The target is a nitrogen regulatory protein of the P-II family, from Gammaproteobacteria.

Target sequence: MTLQPAYRVSVQVPPEHLQAVQEGICAVEPLRGGHYDRVMWIDAVGEEQFRPLPGAHPGYGRIGELAKVPSVRLVFVLPRDPERLARVIEAGIRPHHPWEVPAIFVDECWIWAPPS

Starting binder: GDLFSFFDSEEQLRRFARSFFYALLHRIRRRFGSSPEAERIRAKLLANEPLSDDDERFLEEGIDRLPADDQRLLRPFFERILEEFREYRRLRQ

Co-folded model of the target and the binder:
């Protein structure tokens, strides 16, 4: 076990689409950690807040109106590989997410894991 | 790399397609309202049943009605999924 360079990725997902986004990600990325795969962390349901501006094509809400919607933080880890990260975002998350612009966060980090 | 070079099996394709169609159907329903076709497709996806040619046409027509940014994101995946399904059908004959 050593510290391995990684990306920690989180995405905000409406609860009714959580399973779809998870399947999208796992179709293109095994998310392996030792003898486990499909490894993810799923937080309790919270809220996501936003106000669509003119020019938006909102998947929820109306232009000019503040929206608060149920949202789940889905977290997973990738090796520090930019091509793998891009594939996960562009093929795993975005096409399976109900909103045009999902909130996606990426942190460079170190994970305590077996050498790969 | 090629963003579409990840379908290693028909099972993987079916899981990816099911999740993709579910999100796509949501975008269609939210913008254009529910319909008998949309509810039929939703029921099939929840039951893990295959879509018919008519179901696929409904989804494709839905993409055509979405904003340009949505179309640019979704159409390549939609077309690739259908092409892969056609390939697997051919291999089973």
């Amino acid at each position: 076990m050593t510290l391995q360079p990684a990306y920690r990725v989180s995405v905000q997902v409406p609860p009714e689409h959580l399973q779809a986004v998870q399947e999208g990600i796992c179709a293109v990325e095994p998310l392996r950690g030792g003898h486990y795969d499909r490894v993810m962390w799923i937080d309790a349901v919270g809220e996501e807040q936003f106000r669509p501006l003119p020019g938006a094509h909102p998947g929820y809400g109306r232009i000019g109106e503040l929206a608060k919607v149920p949202s789940v933080r889905l977290v997973f880890v990738l090796p520090r590989d930019p091509e793998r990260l891009a594939r996960v975002i562009e093929a795993g998350i975005r096409p399976h997410h109900p909103w045009e612009v999902p909130a996606i966060f990426v942190d460079e980090c170190w994970i305590w894991a077996p050498p790969s | 790399g090629d963003l579409f070079s990840f379908f290693d099996s028909e099972e993987q394709l079916r899981r990816f397609a099911r999740s993709f169609f579910y999100a796509l159907l949501h975008r269609i329903r939210r913008r254009f309202g529910s319909s008998p076709e949309a509810e039929r497709i939703r029921a099939k996806l929840l039951a893990n049943e295959p879509l018919s040619d008519d179901d696929e046409r409904f989804l494709e027509e839905g993409i055509d009605r979405l904003p340009a940014d949505d179309q640019r994101l979704l159409r390549p995946f939609f077309e690739r999924i259908l092409e892969e399904f056609r390939e697997y059908r051919r291999l089973r004959q």

Every structure and binding outcome here is a computed prediction, and none has been measured.

## Step 1: position 12

Changing Q to A at binder position 12 is predicted to weaken binding. Q12 rests against target A27 and hydrogen-bonds to its backbone. The variant has no reliable pose, but alanine may be too short to hold this contact. The starting design remains the template, the best design so far.

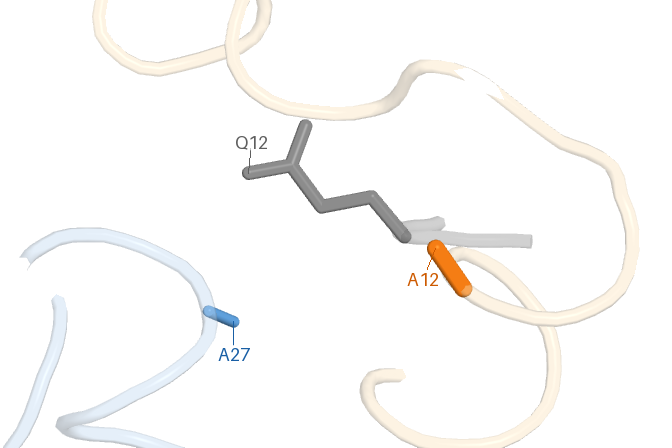
Q to A at position 12 beside target A27, with the old side chain gray, the new one orange and target residues blue. Dashes in these pictures mark polar contacts in a single prediction; the text follows the consensus of the predictions, so the two can differ.

## Step 2: positions 22, 27, 77

Y to T at position 22, R to K at 27 and F to Y at 77 give a poorer predicted binder. In the template, Y22 lies against target H17, R27 hydrogen-bonds to the backbone of target H97 and W99, and F77 covers target A91 and P95. Lysine may not reproduce arginine's spread of hydrogen bonds, though the pose is uncertain and no change is isolated.

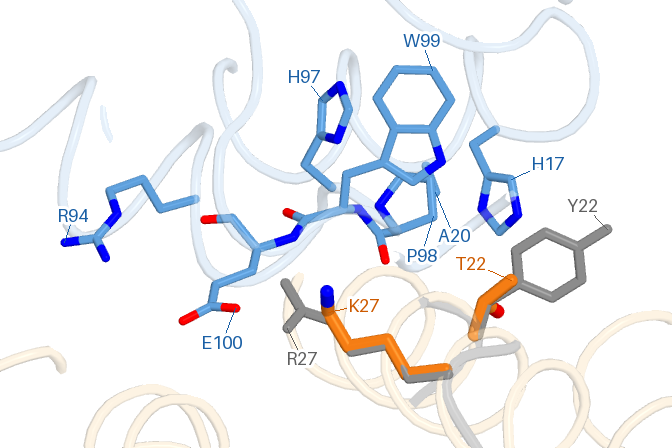
R to K at 27 and Y to T at 22, overlaid on the template pose near target H17, H97 and W99.

## Step 3: positions 3, 20, 77

L to Q at position 3, F to L at 20 and F to Y at 77 are computed to be strongly unfavorable. Binder L3 packs against target R87 and E90, while binder F20 and F77 share target P95. Disturbing both rings at this proline could be costly, but no dependable pose shows it.

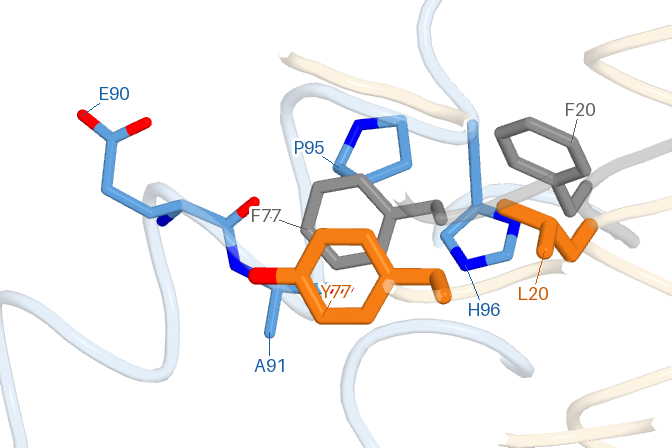
F to Y at 77 and F to L at 20 near target A91, P95 and H96.

## Step 4: positions 3, 23, 31

Together, L to E at position 3, A to V at 23 and R to K at 31 are predicted to weaken binding. The variant's placement is unclear. Glutamate could be repelled by target E90, and branched valine may fit poorly where alanine meets target H96. Binder R31 only grazes target H57.

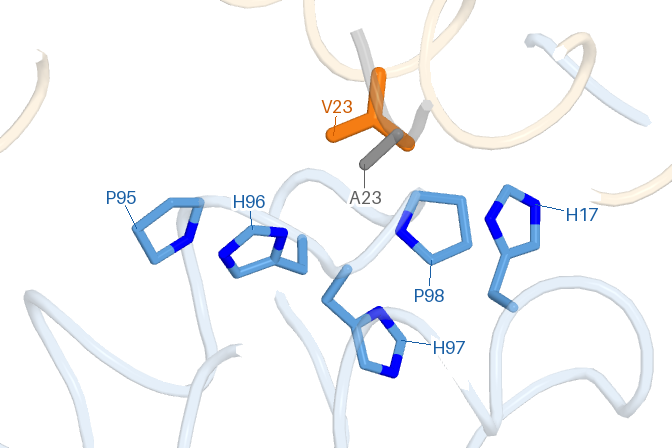
A to V at 23 beside target P95, H96 and H97.

## Step 5: positions 15, 30, 77

R to D at position 15, R to W at 30 and F to L at 77 make a poorer predicted binder, with no settled pose. Aspartate would replace a salt bridge to target E23 with like charges. Binder R30's hydrogen bond to the target G59 backbone and the ring on target P95 are also at stake.

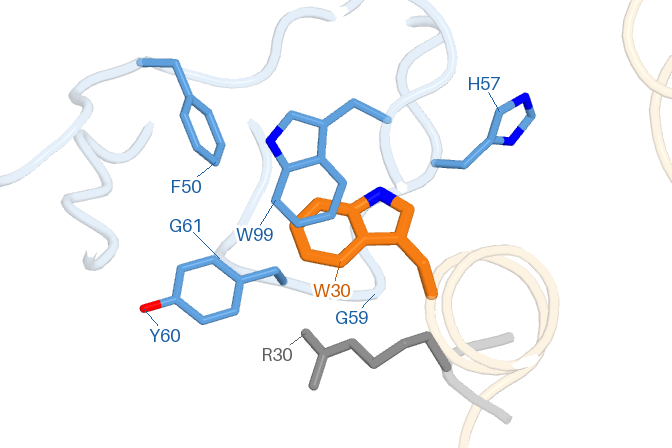
R to W at 30 near target H57, G59 and W99.

## Step 6: position 23

A to N at position 23 is predicted to strengthen binding greatly. Alanine only packs against target H96. Asparagine keeps that contact, adds target H97 and hydrogen-bonds to the backbone of target P95 and H97. Its small amide appears well matched to the exposed backbone where this helix turns into a loop. The variant becomes the template.

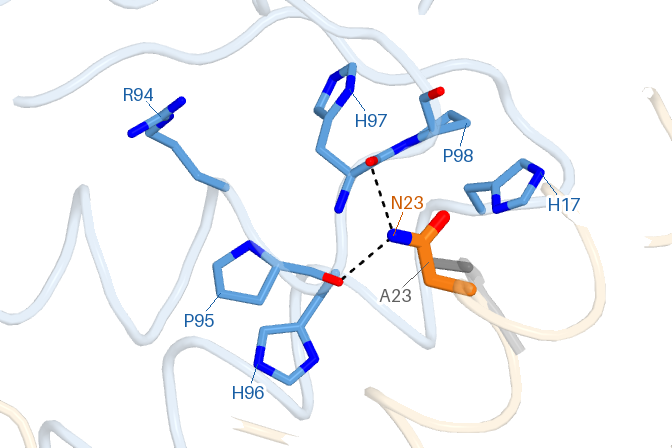
A to N at 23 beside target P95, H96 and H97.

## Step 7: positions 12, 19, 77

Q to N at position 12, S to D at 19 and F to L at 77 yield a much poorer predicted binder that cannot be placed reliably. Binder S19 fits closely, hydrogen-bonding to target H96 and the A20 backbone. Aspartate would bring bulk and negative charge near target E23, a plausible cause, though the contacts at target A27 and P95 may also suffer.

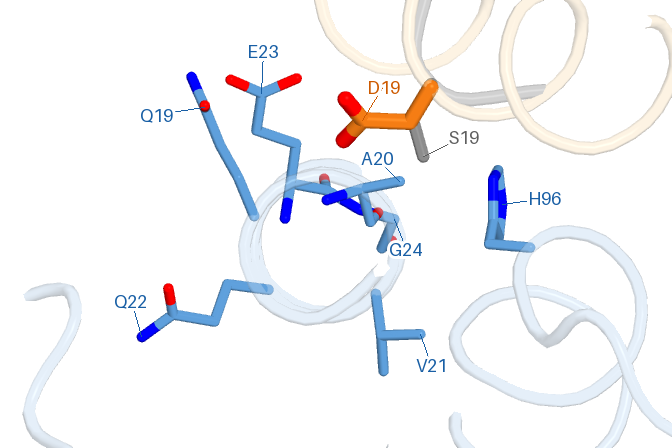
S to D at 19, overlaid on the template pose near target A20, E23 and H96.

## Step 8: positions 12, 15

Q to N at position 12 with R to M at 15 is computed to be favorable. N12 gives up the hydrogen bond to target A27 but still packs there. In this template R15 sits near the like charge of target R38, whereas neutral M15 lies across target E23, C26, A27 and R38. Binder E11 also gains a salt bridge to R38. Less repulsion and broader packing probably help, and both changes enter the template.

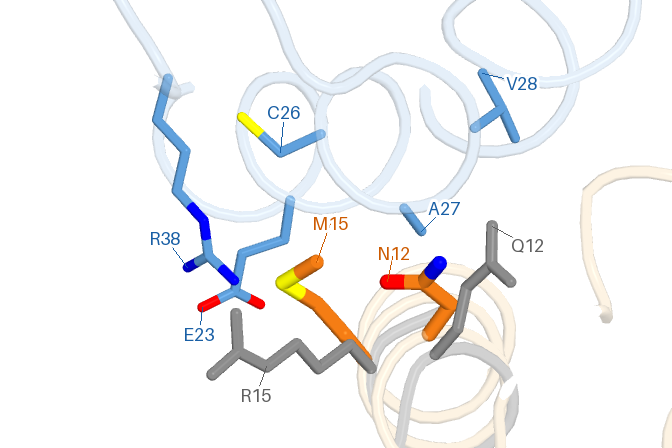
R to M at 15 and Q to N at 12 near target E23, C26, A27 and R38.

## Step 9: position 5

S to A at position 5 is predicted to weaken binding sharply. S5, in a binder loop, has no lasting contact with the target and the variant has no reliable pose, so the contacts do not explain the result.

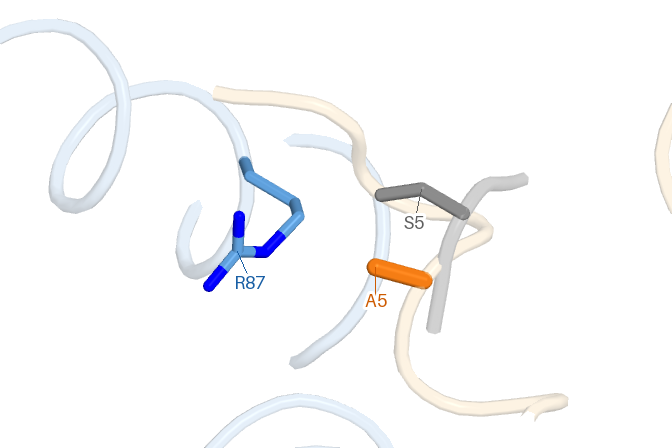
S to A at 5, overlaid on the template pose with target R87.

## Step 10: positions 16, 18, 73

F to H at position 16, R to Y at 18 and L to W at 73 are computed to be highly unfavorable. The pose is unresolved, and each change carries a risk. Histidine is more polar than the ring covering target A27, V28 and H96, tyrosine cannot keep the salt bridge to target E23, and tryptophan may crowd target R94.

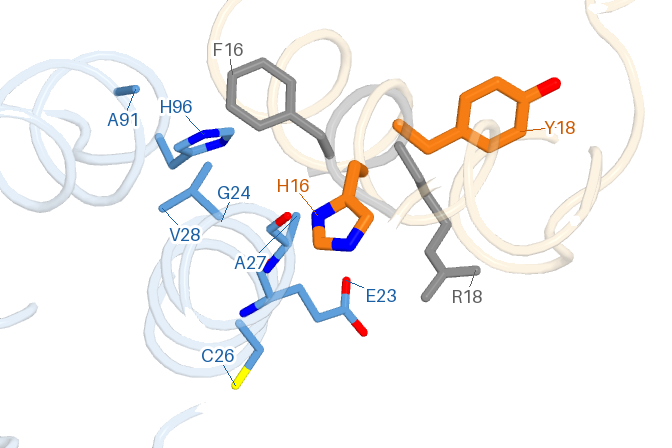
F to H at 16 and R to Y at 18, overlaid on the template pose near target E23, V28 and H96.

## Step 11: positions 18, 30, 74

With R to L at position 18, R to W at 30 and L to G at 74, the design is a far poorer predicted binder and lacks a clear pose. It loses the charge that pairs with target E23 and puts a bulky ring by target G59. Binder L74 only brushes target P95, but glycine could destabilize its helix.

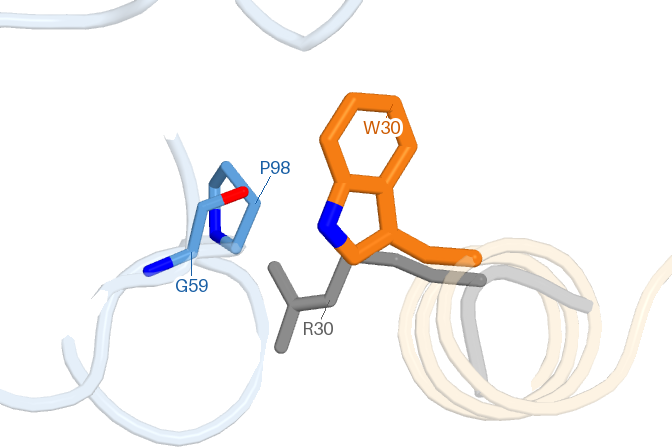
R to W at 30, overlaid on the template pose near target G59 and P98.

## Step 12: position 69

D to R at position 69 is predicted to weaken binding greatly. Binder D69 sits near target E100, so reversing its charge might seem helpful. Instead, R69 ends up grazing target A20 and E23, while binder N12 loses target A27 and binder S19 loses its hydrogen bond to target A20. The binder appears to have shifted on the target.

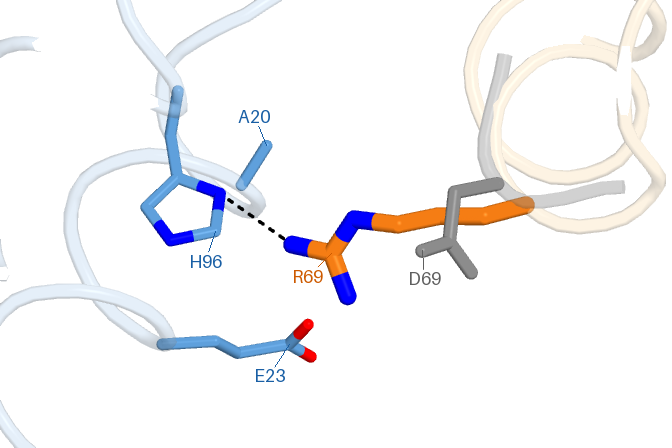
D to R at 69, with the template laid onto the new pose near target A20, E23 and H96.

## Step 13: positions 6, 16, 30

F to Y at position 6, F to L at 16 and R to H at 30 are computed to be very unfavorable. Binder F6 and F16 share target V28, and binder R30 reaches target G59. An added hydroxyl or a lost ring may spoil the nonpolar fit, but without a dependable pose this is conjecture.

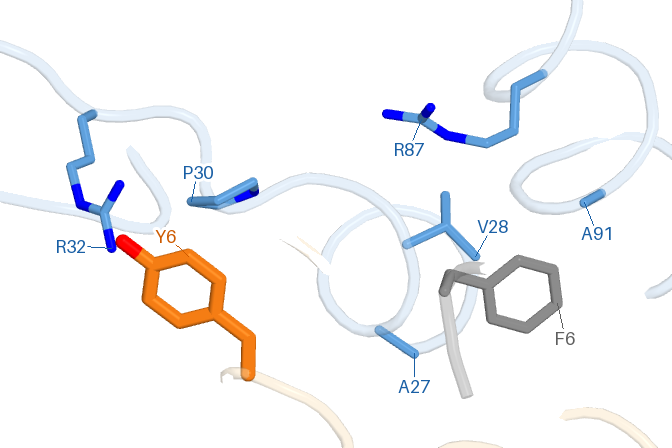
F to Y at 6, overlaid on the template pose near target V28, R87 and A91.

## Step 14: positions 19, 22, 77

S to G at position 19, Y to T at 22 and F to Y at 77 give a better predicted binder. G19 trades serine's contacts with target A20 and H96 for a backbone hydrogen bond to target E23. T22 only skims target A20, giving up tyrosine's contacts with target E16 and H17. Y77 stays on target A91 and P95 and adds a hydrogen bond to the E90 backbone.

Binder F16 and F20 gain contacts with target H96, and binder R18 with target E23, suggesting that smaller side chains let the helix settle closer. All three changes join the template. Two also appear in step 2, so their value may depend on the surrounding residues.

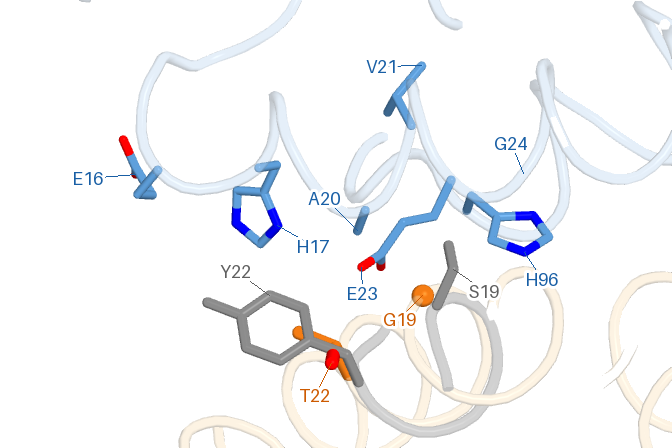
S to G at 19 and Y to T at 22 near target H17, A20, E23 and H96.

## Step 15: positions 23, 30

N to F at position 23 and R to L at 30 are predicted to weaken binding severely, and no firm pose emerges. Neither new side chain can hydrogen-bond, which likely costs the links to the target backbone at P95, H97 and G59.

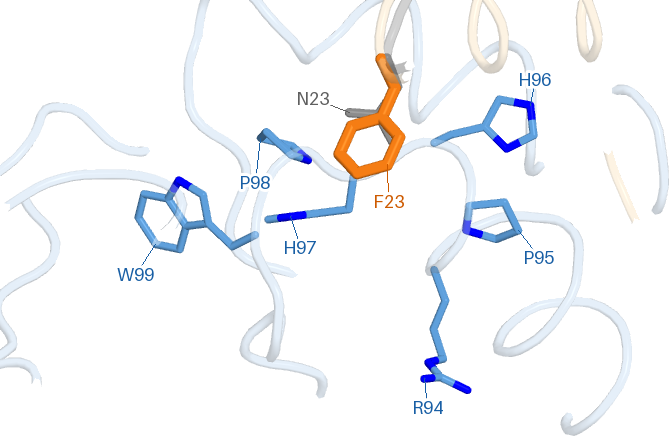
N to F at 23, overlaid on the template pose near target P95, H96 and H97.

## Step 16: position 74

L to I at position 74 makes a much poorer predicted binder. L74 now packs against target P95, whereas I74 keeps no consistent target contact. Branching nearer the backbone may shorten its reach or strain the helix.

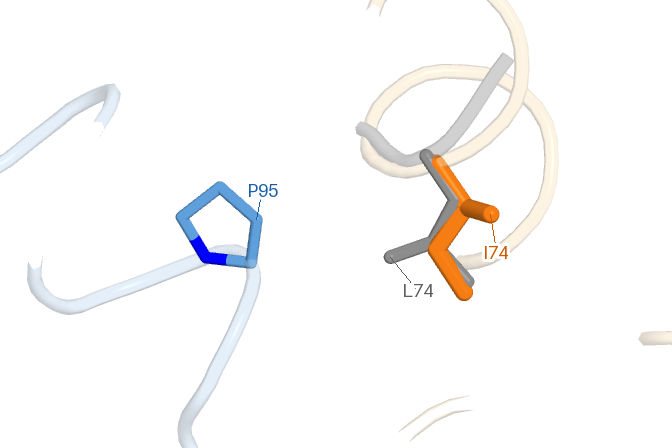
L to I at 74 beside target P95.

## What the target favors

The best design comes from step 14 and is a far better predicted binder than the start.

Final binder: GDLFSFFDSEENLRMFARGFFTNLLHRIRRRFGSSPEAERIRAKLLANEPLSDDDERFLEEGIDRLPADDQRLLRPYFERILEEFREYRRLRQ

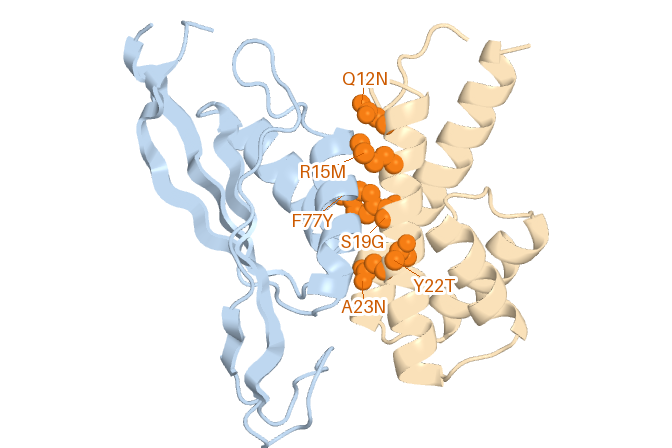
The final complex, with the target pale blue, the binder pale orange and side chains that differ from the start as orange spheres.

The predictions favor hydrogen bonds to the target backbone. The clearest is a small amide at binder position 23, facing target P95 and H97. Binder R27, R30 and Y77 add bonds to target H97, G59 and E90.

They also favor close nonpolar packing, with binder F16 on target A27, V28 and H96, and binder F20, L73, L74 and Y77 around target P95. Neutral M15 suits the patch by target C26 and R38, flanked by salt bridges from binder E11 to target R38 and binder R18 to target E23. Small residues at binder positions 19 and 22 seem to fit, though their support comes from combined changes.

The single changes to avoid in the templates tested are alanine at binder position 5 or 12, arginine at 69 and isoleucine at 74. Combined changes also caution against nonpolar residues at 23, acid at 19 and replacing F16, R18 or R30.